Q: The target is Carrier domain-containing protein: MKDKVEGIIFAAVDGLSHVLAQPVDCTAGSETALFGAEGQLDSMSLVSLIVSVEEAVEEAFGVAIVLASEKAMSARRSPFASVASLTEHVVTLIGEHAHA

The starting antibody Fv, numbered sequentially along each chain, is: VH: EVKLVESGGGLVQPGGSLSLSCAASGFDFSDILMTWVRQPPGKALEWLALIDNEDQGETTEYSASVKGRFTISRDNSQSILYLQMNALRAEDSATYYCTRMPIIFLGSDYWGQGTTLTVSS VL: DIQMTQSPASLSVSVGETVTITCRATKNLKNFVAWYQQKQGRSPQLLVYAAGQDGDGVPSRFSGSGSGTQFSLRINSLQSEDFGNYYCQHSDEDAFTFGGGTKLEIK

Here is the predicted structure of the unmutated complex.
């Protein structure tokens, strides 16, 4: 469920915002920028977000996914760039786990 | 251990062409974004080009100084990175390094030893 | 349009001294800055990533700091093997920019 995954990501971003110097501005909805040149996160807060999302996905769907594989991280246009791209990445990984 | 070994450098006349290669080992080459960086003698490092990993369609970008003259490519089955250089000029004389970027925002974690190009009349 | 101004361009110091090299950027780079050491006749090696994280095997006398538009590399208690060139670099999906370098020479 794409909507459930997006909800998990927004909750993780909200939780992270409570400990950041600047809260993440989510007014753009699914287009909210996360990581990259236009992103609101630095490298350390991205790591925190990844851990939080992986834990929440395991809790909600019963699957252990790895968001930050070498090929996911070693890309010019990262799946971590926005809420939308991260949602698609998570949905893809859940689907691959279910069909394996 | 990660290894990057450049080869193909040499002496070329202005207007000539040369192809560099970089043999990669010790990692899953097709998963990793690769770059070329050069350094003219006694001068600073200059980024030239990148090629994205296989999953990202191996898309390329170039610095303005080489766009249209240089072509980066990769052979993932052989783990080889290439730089085809055409219309060479004296200012292209440099040591050329291949590098890998496991996370583009954190820089290049491994560099080859370099191969030297001299463009001279 | 990112410009990185590295200073000083060269520095002559003695073993045991502490040095600081700086990079200034024309826009906010967050912590997307790396530092490289290049010894004479060798390829560059990563020293610092994410502005302040030491690379694997890097001696603790090297430390990076900064965020936004100003970044520093500090070398405490300089050793004879530390002489060479140092470069800062910013990289993101649209920009790949090196500083002009700092030549660190023995006095």
């Amino acid at each position: 469920m794409k909507d459930k995954v997006e909800g998990i990501i927004f909750a993780a971003v909200d939780g992270l915002s409570h400990v950041l110097a600047q809260p993440v501005d989510c007014t753009a909805g699914s287009e909210t920028a996360l990581f990259g040149a236009e992103g609101q996160l630095d490298s350390m807060s991205l790591v925190s977000l990844i851990v939080s999302v992986e834990e929440a996905v395991e809790e909600a769907f019963g699957v252990a996914i790895v968001l930050a594989s070498e090929k996911a991280m070693s890309a010019r246009r990262s799946p971590f760039a926005s809420v939308a791209s991260l949602t698609e990445h998570v949905v893809t990984l859940i689907g691959e786990h279910a069909h394996a | 251990e990660v290894k990057l070994v450049e080869s193909g450098g040499g002496l070329v006349q202005p207007g000539g062409s040369l192809s560099l290669s970089c043999a990669a080992s010790g990692f899953d080459f097709s998963d990793i974004l690769m770059t070329w960086v050069r350094q003219p003698p006694g001068k600073a490092l200059e980024w030239l080009a990148l090629i994205d990993n296989e999953d990202q369609g191996e898309t390329t970008e170039y610095s303005a100084s080489v766009k249209g003259r240089f072509t980066i490519s990769r052979d993932n089955s052989q783990s080889i990175l290439y730089l085809q250089m055409n219309a060479l000029r004296a200012e292209d004389s440099a040591t050329y390094y291949c590098t890998r970027m496991p996370i583009i925002f954190l820089g290049s974690d491994y560099w080859g030893q370099g191969t030297t190009l001299t463009v001279s009349s | 349009d990112i410009q990185m101004t590295q200073s000083p361009a060269s520095l002559s110091v003695s073993v045991g001294e502490t040095v600081t090299i700086t990079c200034r950027a024309t826009k906010n780079l967050k912590n997307f800055v790396a530092w490289y050491q290049q010894k004479q006749g060798r390829s560059p090696q990563l020293l610092v990533y994410a502005a302040g994280q030491d690379g694997d095997g890097v001696p603790s006398r090297f430390s990076g700091s900064g965020s936004g538009t100003q970044f520093s590399l500090r070398i405490n208690s300089l050793q004879s093997e530390d002489f060479g060139n140092y470069y800062c670099q910013h990289s993101d999906e649209d920009a790949f920019t090196f500083g002009g370098g700092t030549k660190l020479e023995i006095k």

A: All structures and effects here come from computation, not experiment.

Q: What happens in the first step, with heavy D28W, heavy L33Y and light D94S?

A: The variant is expected to be a much weaker binder, with no reliable pose. In CDR-H1, Leu33 hydrogen-bonds through its backbone to target Ser74 and rests against target Arg76, while Asp28 lies near target Glu70. Light Asp94 has no lasting contact. Larger rings may crowd the site, but no substitution is isolated.

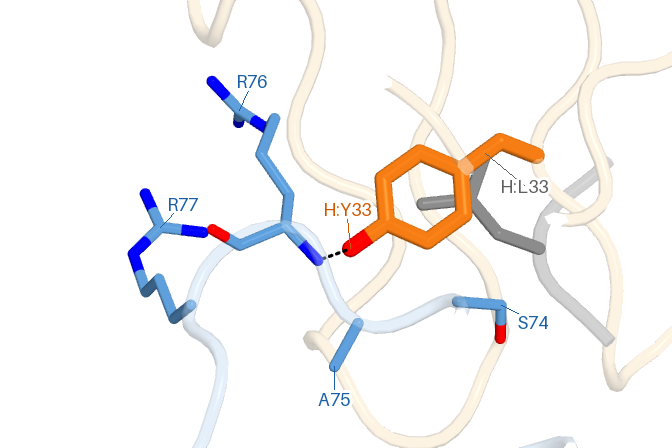
Heavy L33Y near target Ser74 and Arg76, with the old side chain gray, the new one orange and the target blue. These views use one predicted model apiece and draw its polar contacts as dashes; the text follows the consensus of the predictions, so the two can differ.

Q: And heavy D52I with light N31S and F32G?

A: This is predicted to be very damaging, and the pose is again uncertain. Heavy Asp52 in CDR-H2 engages target Arg76. In CDR-L1, Phe32 covers target Phe35 and Gly36, while Asn31 only grazes the target. Losing the acid or the ring could each matter.

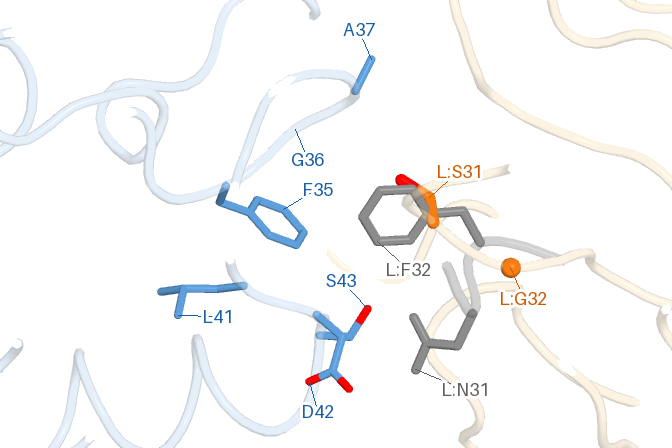
Light F32G and N31S, overlaid on the earlier pose, near target Phe35, Gly36 and Ser43.

Q: What about heavy D31Y alone?

A: A much weaker binder is expected. Tyrosine keeps this CDR-H1 position against target Lys71 and removes a like-charge pairing with target Glu70, while light Asp92 loses touch with target Ala37. These contacts do not explain so large a drop.

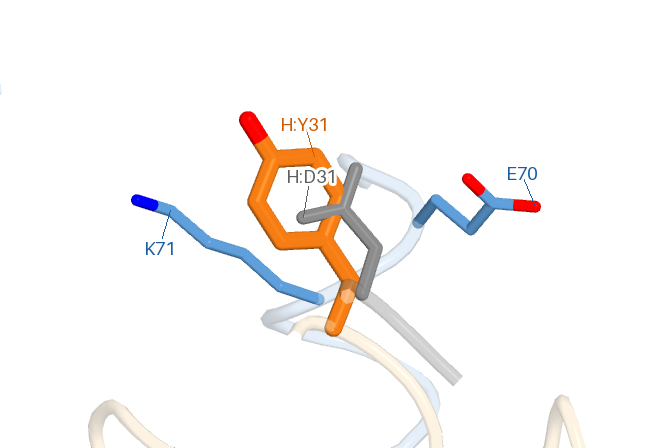
Heavy D31Y beside target Glu70 and Lys71.

Q: How does heavy I104F fare?

A: It is predicted to be advantageous and enters the parent sequence. This CDR-H3 residue still leans on target Arg76 and adds a backbone hydrogen bond to target Met73. Heavy Asp52 gains a salt bridge to target Arg77, though a few contacts elsewhere lapse. The ring may seat the loop better against the arginine's long side chain.

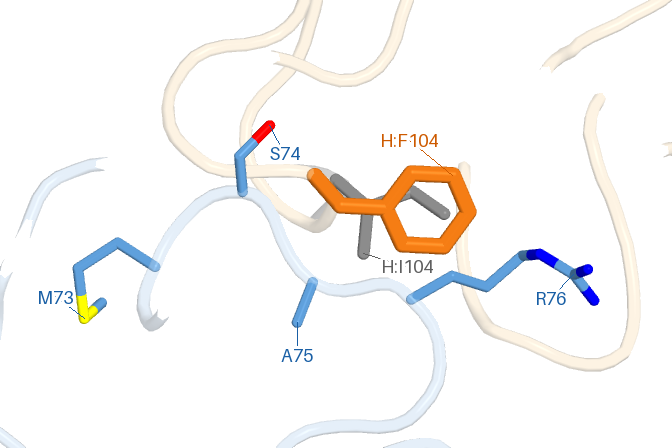
Heavy I104F with target Met73 and Arg76.

Q: Next, heavy N53Q and L106Y with light N31D?

A: The result is expected to be a stronger binder, and all three carry forward. Heavy Gln53 in CDR-H2 keeps the hydrogen bond to the target Lys71 backbone and also reaches target Ala75. Heavy Tyr106 in CDR-H3 adds a hydrogen bond to target Ser43, which leucine cannot offer. Light Asp31 bonds to both backbone and side chain of that serine, despite target Asp42 nearby. Heavy Asp55 also gains a salt bridge to target Lys71. The credit cannot be divided.

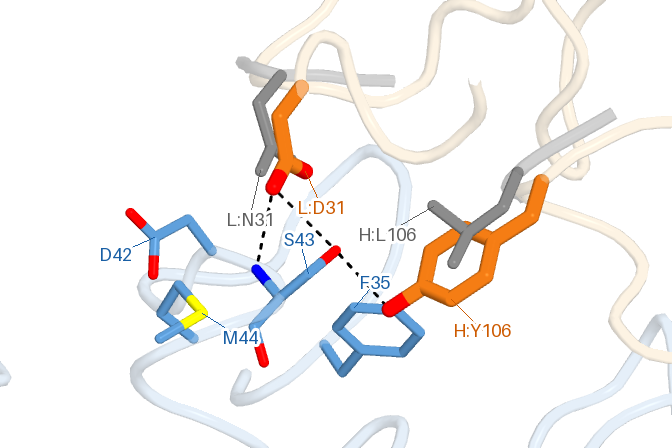
Light N31D and heavy L106Y around target Asp42 and Ser43.

Q: What follows from heavy Q56G and I103P with light D92Y?

A: Together they are predicted to be highly damaging. Glycine gives up the CDR-H2 glutamine's packing on target Ala75 and Arg77 and its hydrogen bonds to the latter, a plausible cost. Heavy Pro103 still touches target Met73, and light Tyr92 in CDR-L3 adds a hydrogen bond to target Ala37, without rescuing the set.

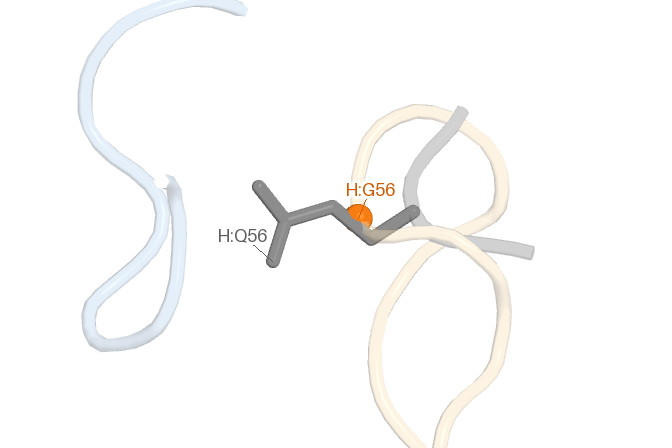
Heavy Q56G, with the old binder overlaid on the new pose and no target residue near enough to draw.

Q: And heavy L50G, I103V and F104D?

A: This variant is expected to be a far weaker binder. Leu50 in CDR-H2 and Phe104 both pack against target Arg76, and neither replacement does. Asp104 keeps the backbone bond to target Met73 but forms no salt bridge, while Val103 preserves its contact with that methionine. The arginine seems to need nonpolar cover.

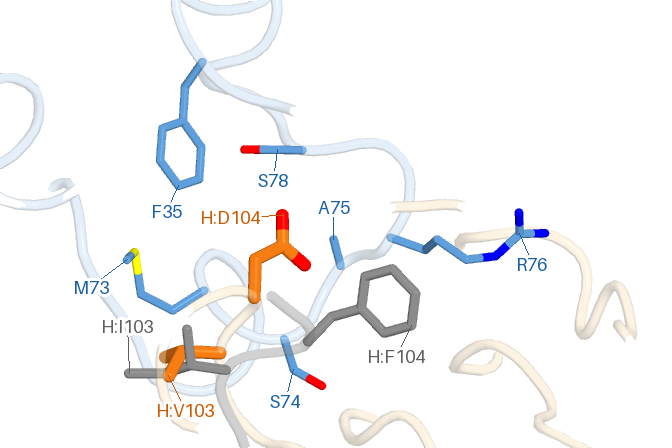
Heavy F104D and I103V near target Met73 and Arg76.

Q: What about heavy Y106W with light F32Y and E93G?

A: The combination is predicted to be damaging. Heavy Trp106 keeps the bond to target Ser43 and reaches Met44. Light Tyr32 adds hydrogen bonds to the backbone of target Gly36 and Leu41. Light Gly93, however, loses the CDR-L3 glutamate's bond to target Ala37, and that loss may outweigh the gains.

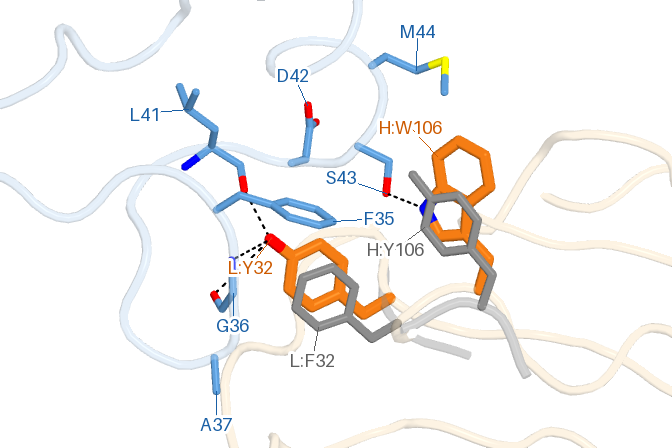
Light F32Y and heavy Y106W near target Gly36, Leu41, Ser43 and Met44.

Q: Does light F32M alone change anything?

A: It is expected to give a weaker binder. Methionine touches target Gly36 but no longer Phe35, and several heavy-chain bonds to target Arg77 disappear. A flat ring probably covers this target loop better than a flexible chain.

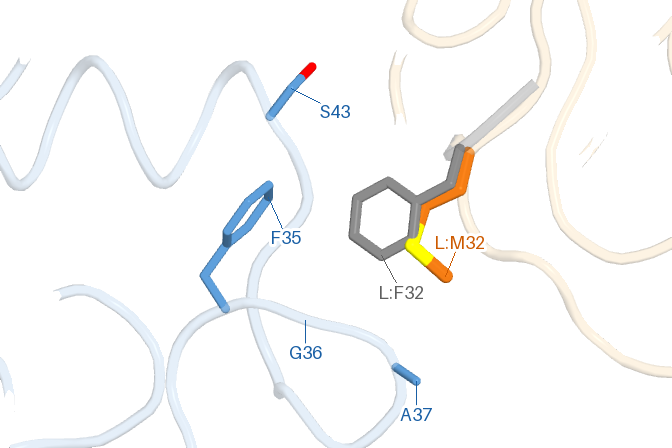
Light F32M beside target Phe35 and Gly36.

Q: How about heavy F105N?

A: That is predicted to be severely damaging. This CDR-H3 phenylalanine lies against target Phe35 and Gly36, whereas asparagine reaches only Phe35. Heavy Asp52 also loses its salt bridges to target Arg76 and Arg77. A small polar amide is probably a poor partner for the target's aromatic ring.

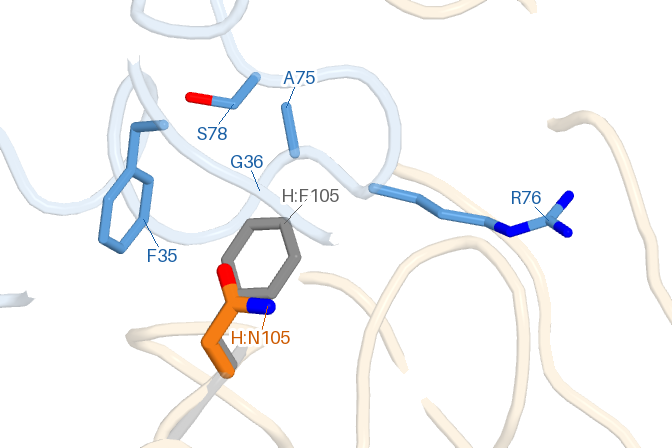
Heavy F105N beside target Phe35 and Gly36.

Q: And heavy F104S?

A: A far weaker binder is expected. Serine only brushes the target, giving up the backbone bond to target Met73 and the packing on Ser74 and Arg76. Both salt bridges from heavy Asp52 go too. This single substitution suggests that the position needs hydrophobic bulk.

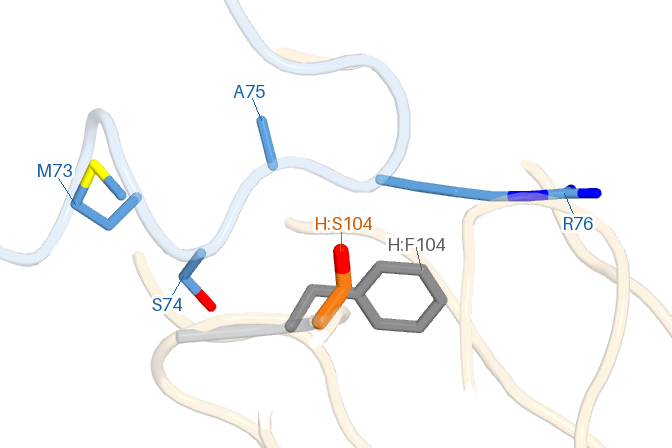
Heavy F104S near target Met73, Ser74 and Arg76.

Q: What do heavy L50D, light F32Y and light E93T do together?

A: They are predicted to be damaging. Heavy Asp50 trades packing for a salt bridge with target Arg76, but heavy Asp52 loses its own, so the charge pairing may simply move. Light Tyr32 again adds hydrogen bonds, while light Thr93 swaps the bond to target Ala37 for one to Arg76. Tyr32 appears only alongside a change at light Glu93, so its own effect stays unknown.

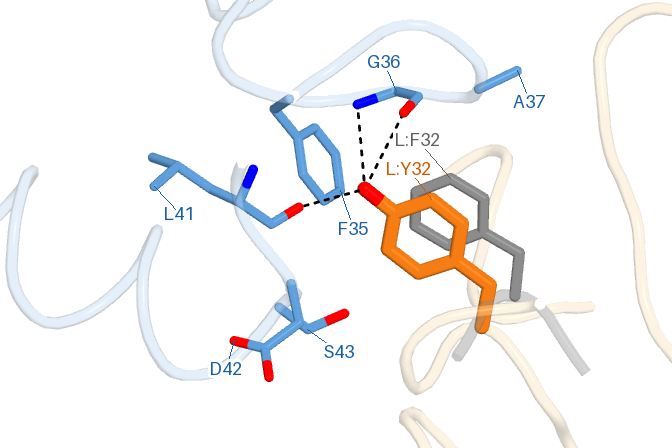
Light F32Y near target Phe35, Gly36, Leu41 and Asp42.

Q: What about heavy D52E, G57F and Y106K?

A: The variant is expected to be a much weaker binder. Glu52 keeps the salt bridge to target Arg76 but not Arg77. Phe57 in CDR-H2 finds no stable contact, and neighbouring Gln56 lets go of target Arg77. Lys106 loses the tyrosine's hold on target Ser43. Any of these could contribute.

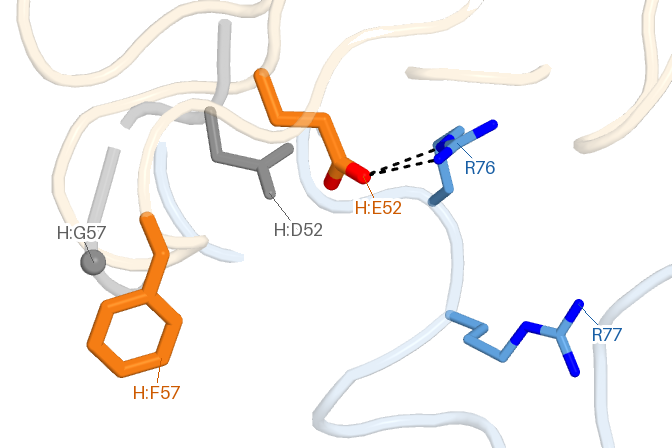
Heavy D52E and G57F near target Arg76 and Arg77.

Q: And heavy L33W and D52L with light D92E?

A: This set is predicted to be very damaging, leaving no dependable pose. Both heavy positions flank target Arg76, where tryptophan adds bulk and leucine removes a countercharge. Light Asp92 touches target Ala37 in the parent sequence, and the effect of lengthening it cannot be separated.

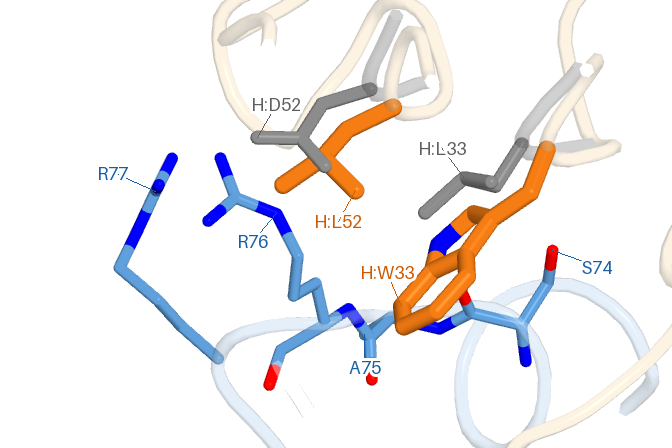
Heavy L33W and D52L, overlaid on the earlier pose, near target Ser74 and Arg76.

Q: What comes of heavy I103T, F104L and F105M?

A: They are predicted to be advantageous, and all join the parent sequence. Thr103 stays against target Met73. Leu104 keeps the backbone bond to that residue and the packing on target Arg76, while Met105 touches target Phe35. Light Lys30 and Phe32 gain contact with target Asp42, although some bonds to target Arg77 and Ser43 lapse. No single substitution can be credited, but heavy 104 and 105 apparently need nonpolar side chains, not necessarily rings.

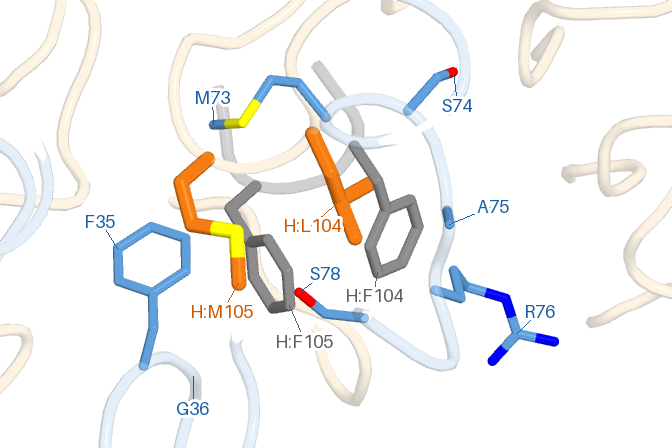
Heavy F104L and F105M near target Phe35, Met73 and Arg76.

Q: How do heavy L50I, heavy D55G and light F32A fare?

A: A much weaker binder is expected. Heavy Ile50 still packs against target Arg76, but heavy Gly55 removes the CDR-H2 salt bridge to target Lys71. Light Ala32 is too short to reach target Phe35, Gly36 or Asp42. The two truncations are the likelier causes.

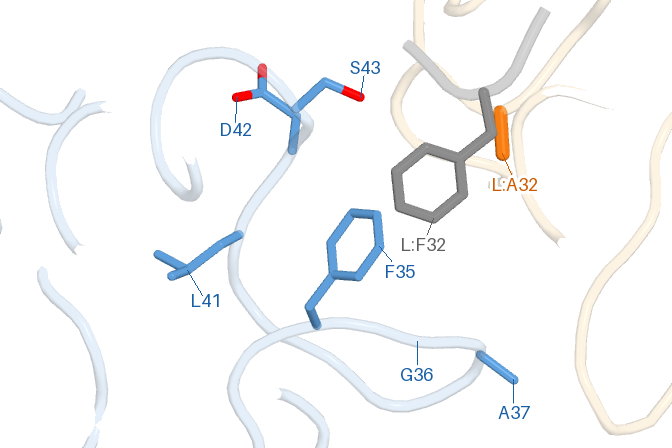
Light F32A near target Phe35, Gly36 and Asp42.

Q: What about heavy D52Y alone?

A: It is predicted to be severely damaging, and no trustworthy pose emerges. Aspartate packs against target Arg76 and pairs with its charge, whereas tyrosine is neutral and far bulkier. Every variant with an uncharged residue here lacks a reliable pose, suggesting that the acid helps anchor the complex.

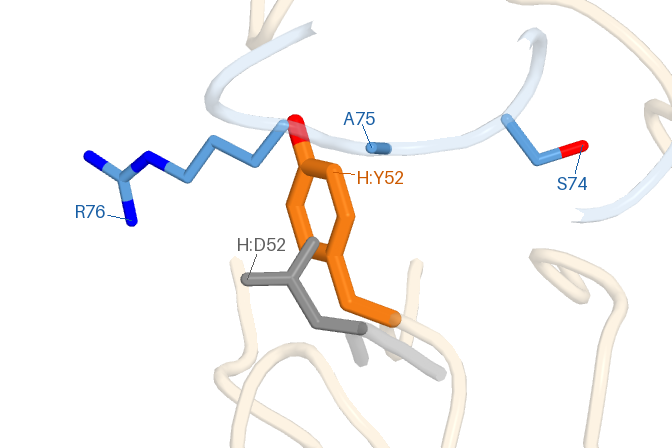
Heavy D52Y near target Ser74, Ala75 and Arg76.

Q: And light D31S?

A: This is expected to be a far weaker binder. Serine loses the packing on target Asp42 and Ser43 and both hydrogen bonds to Ser43, and several CDR-H3 contacts fall away too. Aspartate's reach and bonding seem to matter more than its repulsion from target Asp42.

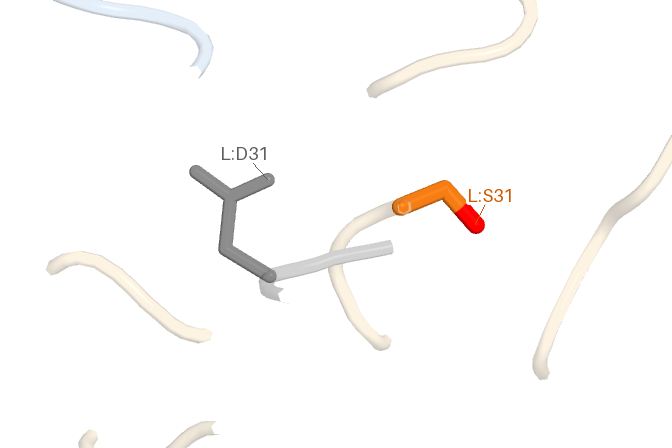
Light D31S, with the old binder overlaid on the new pose and no target residue near enough to draw.

Q: Which design is best overall?

A: The one carrying heavy N53Q, I103T, I104L, F105M and L106Y with light N31D. It is expected to be a much stronger binder than the start, with a confidently modelled interface.

Its sequence is: VH: EVKLVESGGGLVQPGGSLSLSCAASGFDFSDILMTWVRQPPGKALEWLALIDQEDQGETTEYSASVKGRFTISRDNSQSILYLQMNALRAEDSATYYCTRMPTLMYGSDYWGQGTTLTVSS VL: DIQMTQSPASLSVSVGETVTITCRATKNLKDFVAWYQQKQGRSPQLLVYAAGQDGDGVPSRFSGSGSGTQFSLRINSLQSEDFGNYYCQHSDEDAFTFGGGTKLEIK

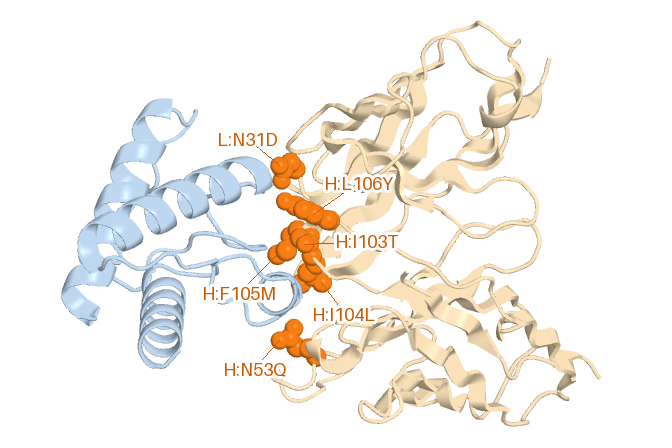
The final complex, with the target pale blue, the binder pale orange and side chains differing from the start as orange spheres.

Q: What does this target want from a binder?

A: The predictions favor surrounding target Arg76 with an acid at heavy 52, preferably aspartate, and nonpolar side chains at heavy 33, 50 and 104, with leucine or phenylalanine at 104. Backbone hydrogen bonds from CDR-H3 hold target Met73 and Ser74. Around target Phe35 and Gly36, they favor phenylalanine at light 32 and a sizeable hydrophobic residue at heavy 105. Target Ser43 suits aspartate at light 31, with tyrosine at heavy 106 alongside.

On evidence from combined substitutions only, they also favor heavy Gln53 and Asp55 by target Lys71, heavy Gln56 by target Arg77 and light Glu93 by target Ala37. They disfavor small polar residues at heavy 104 and 105, uncharged ones at heavy 52, tyrosine at heavy 31, serine at light 31, and probably large rings at heavy 33 or trimming contact residues to glycine or alanine.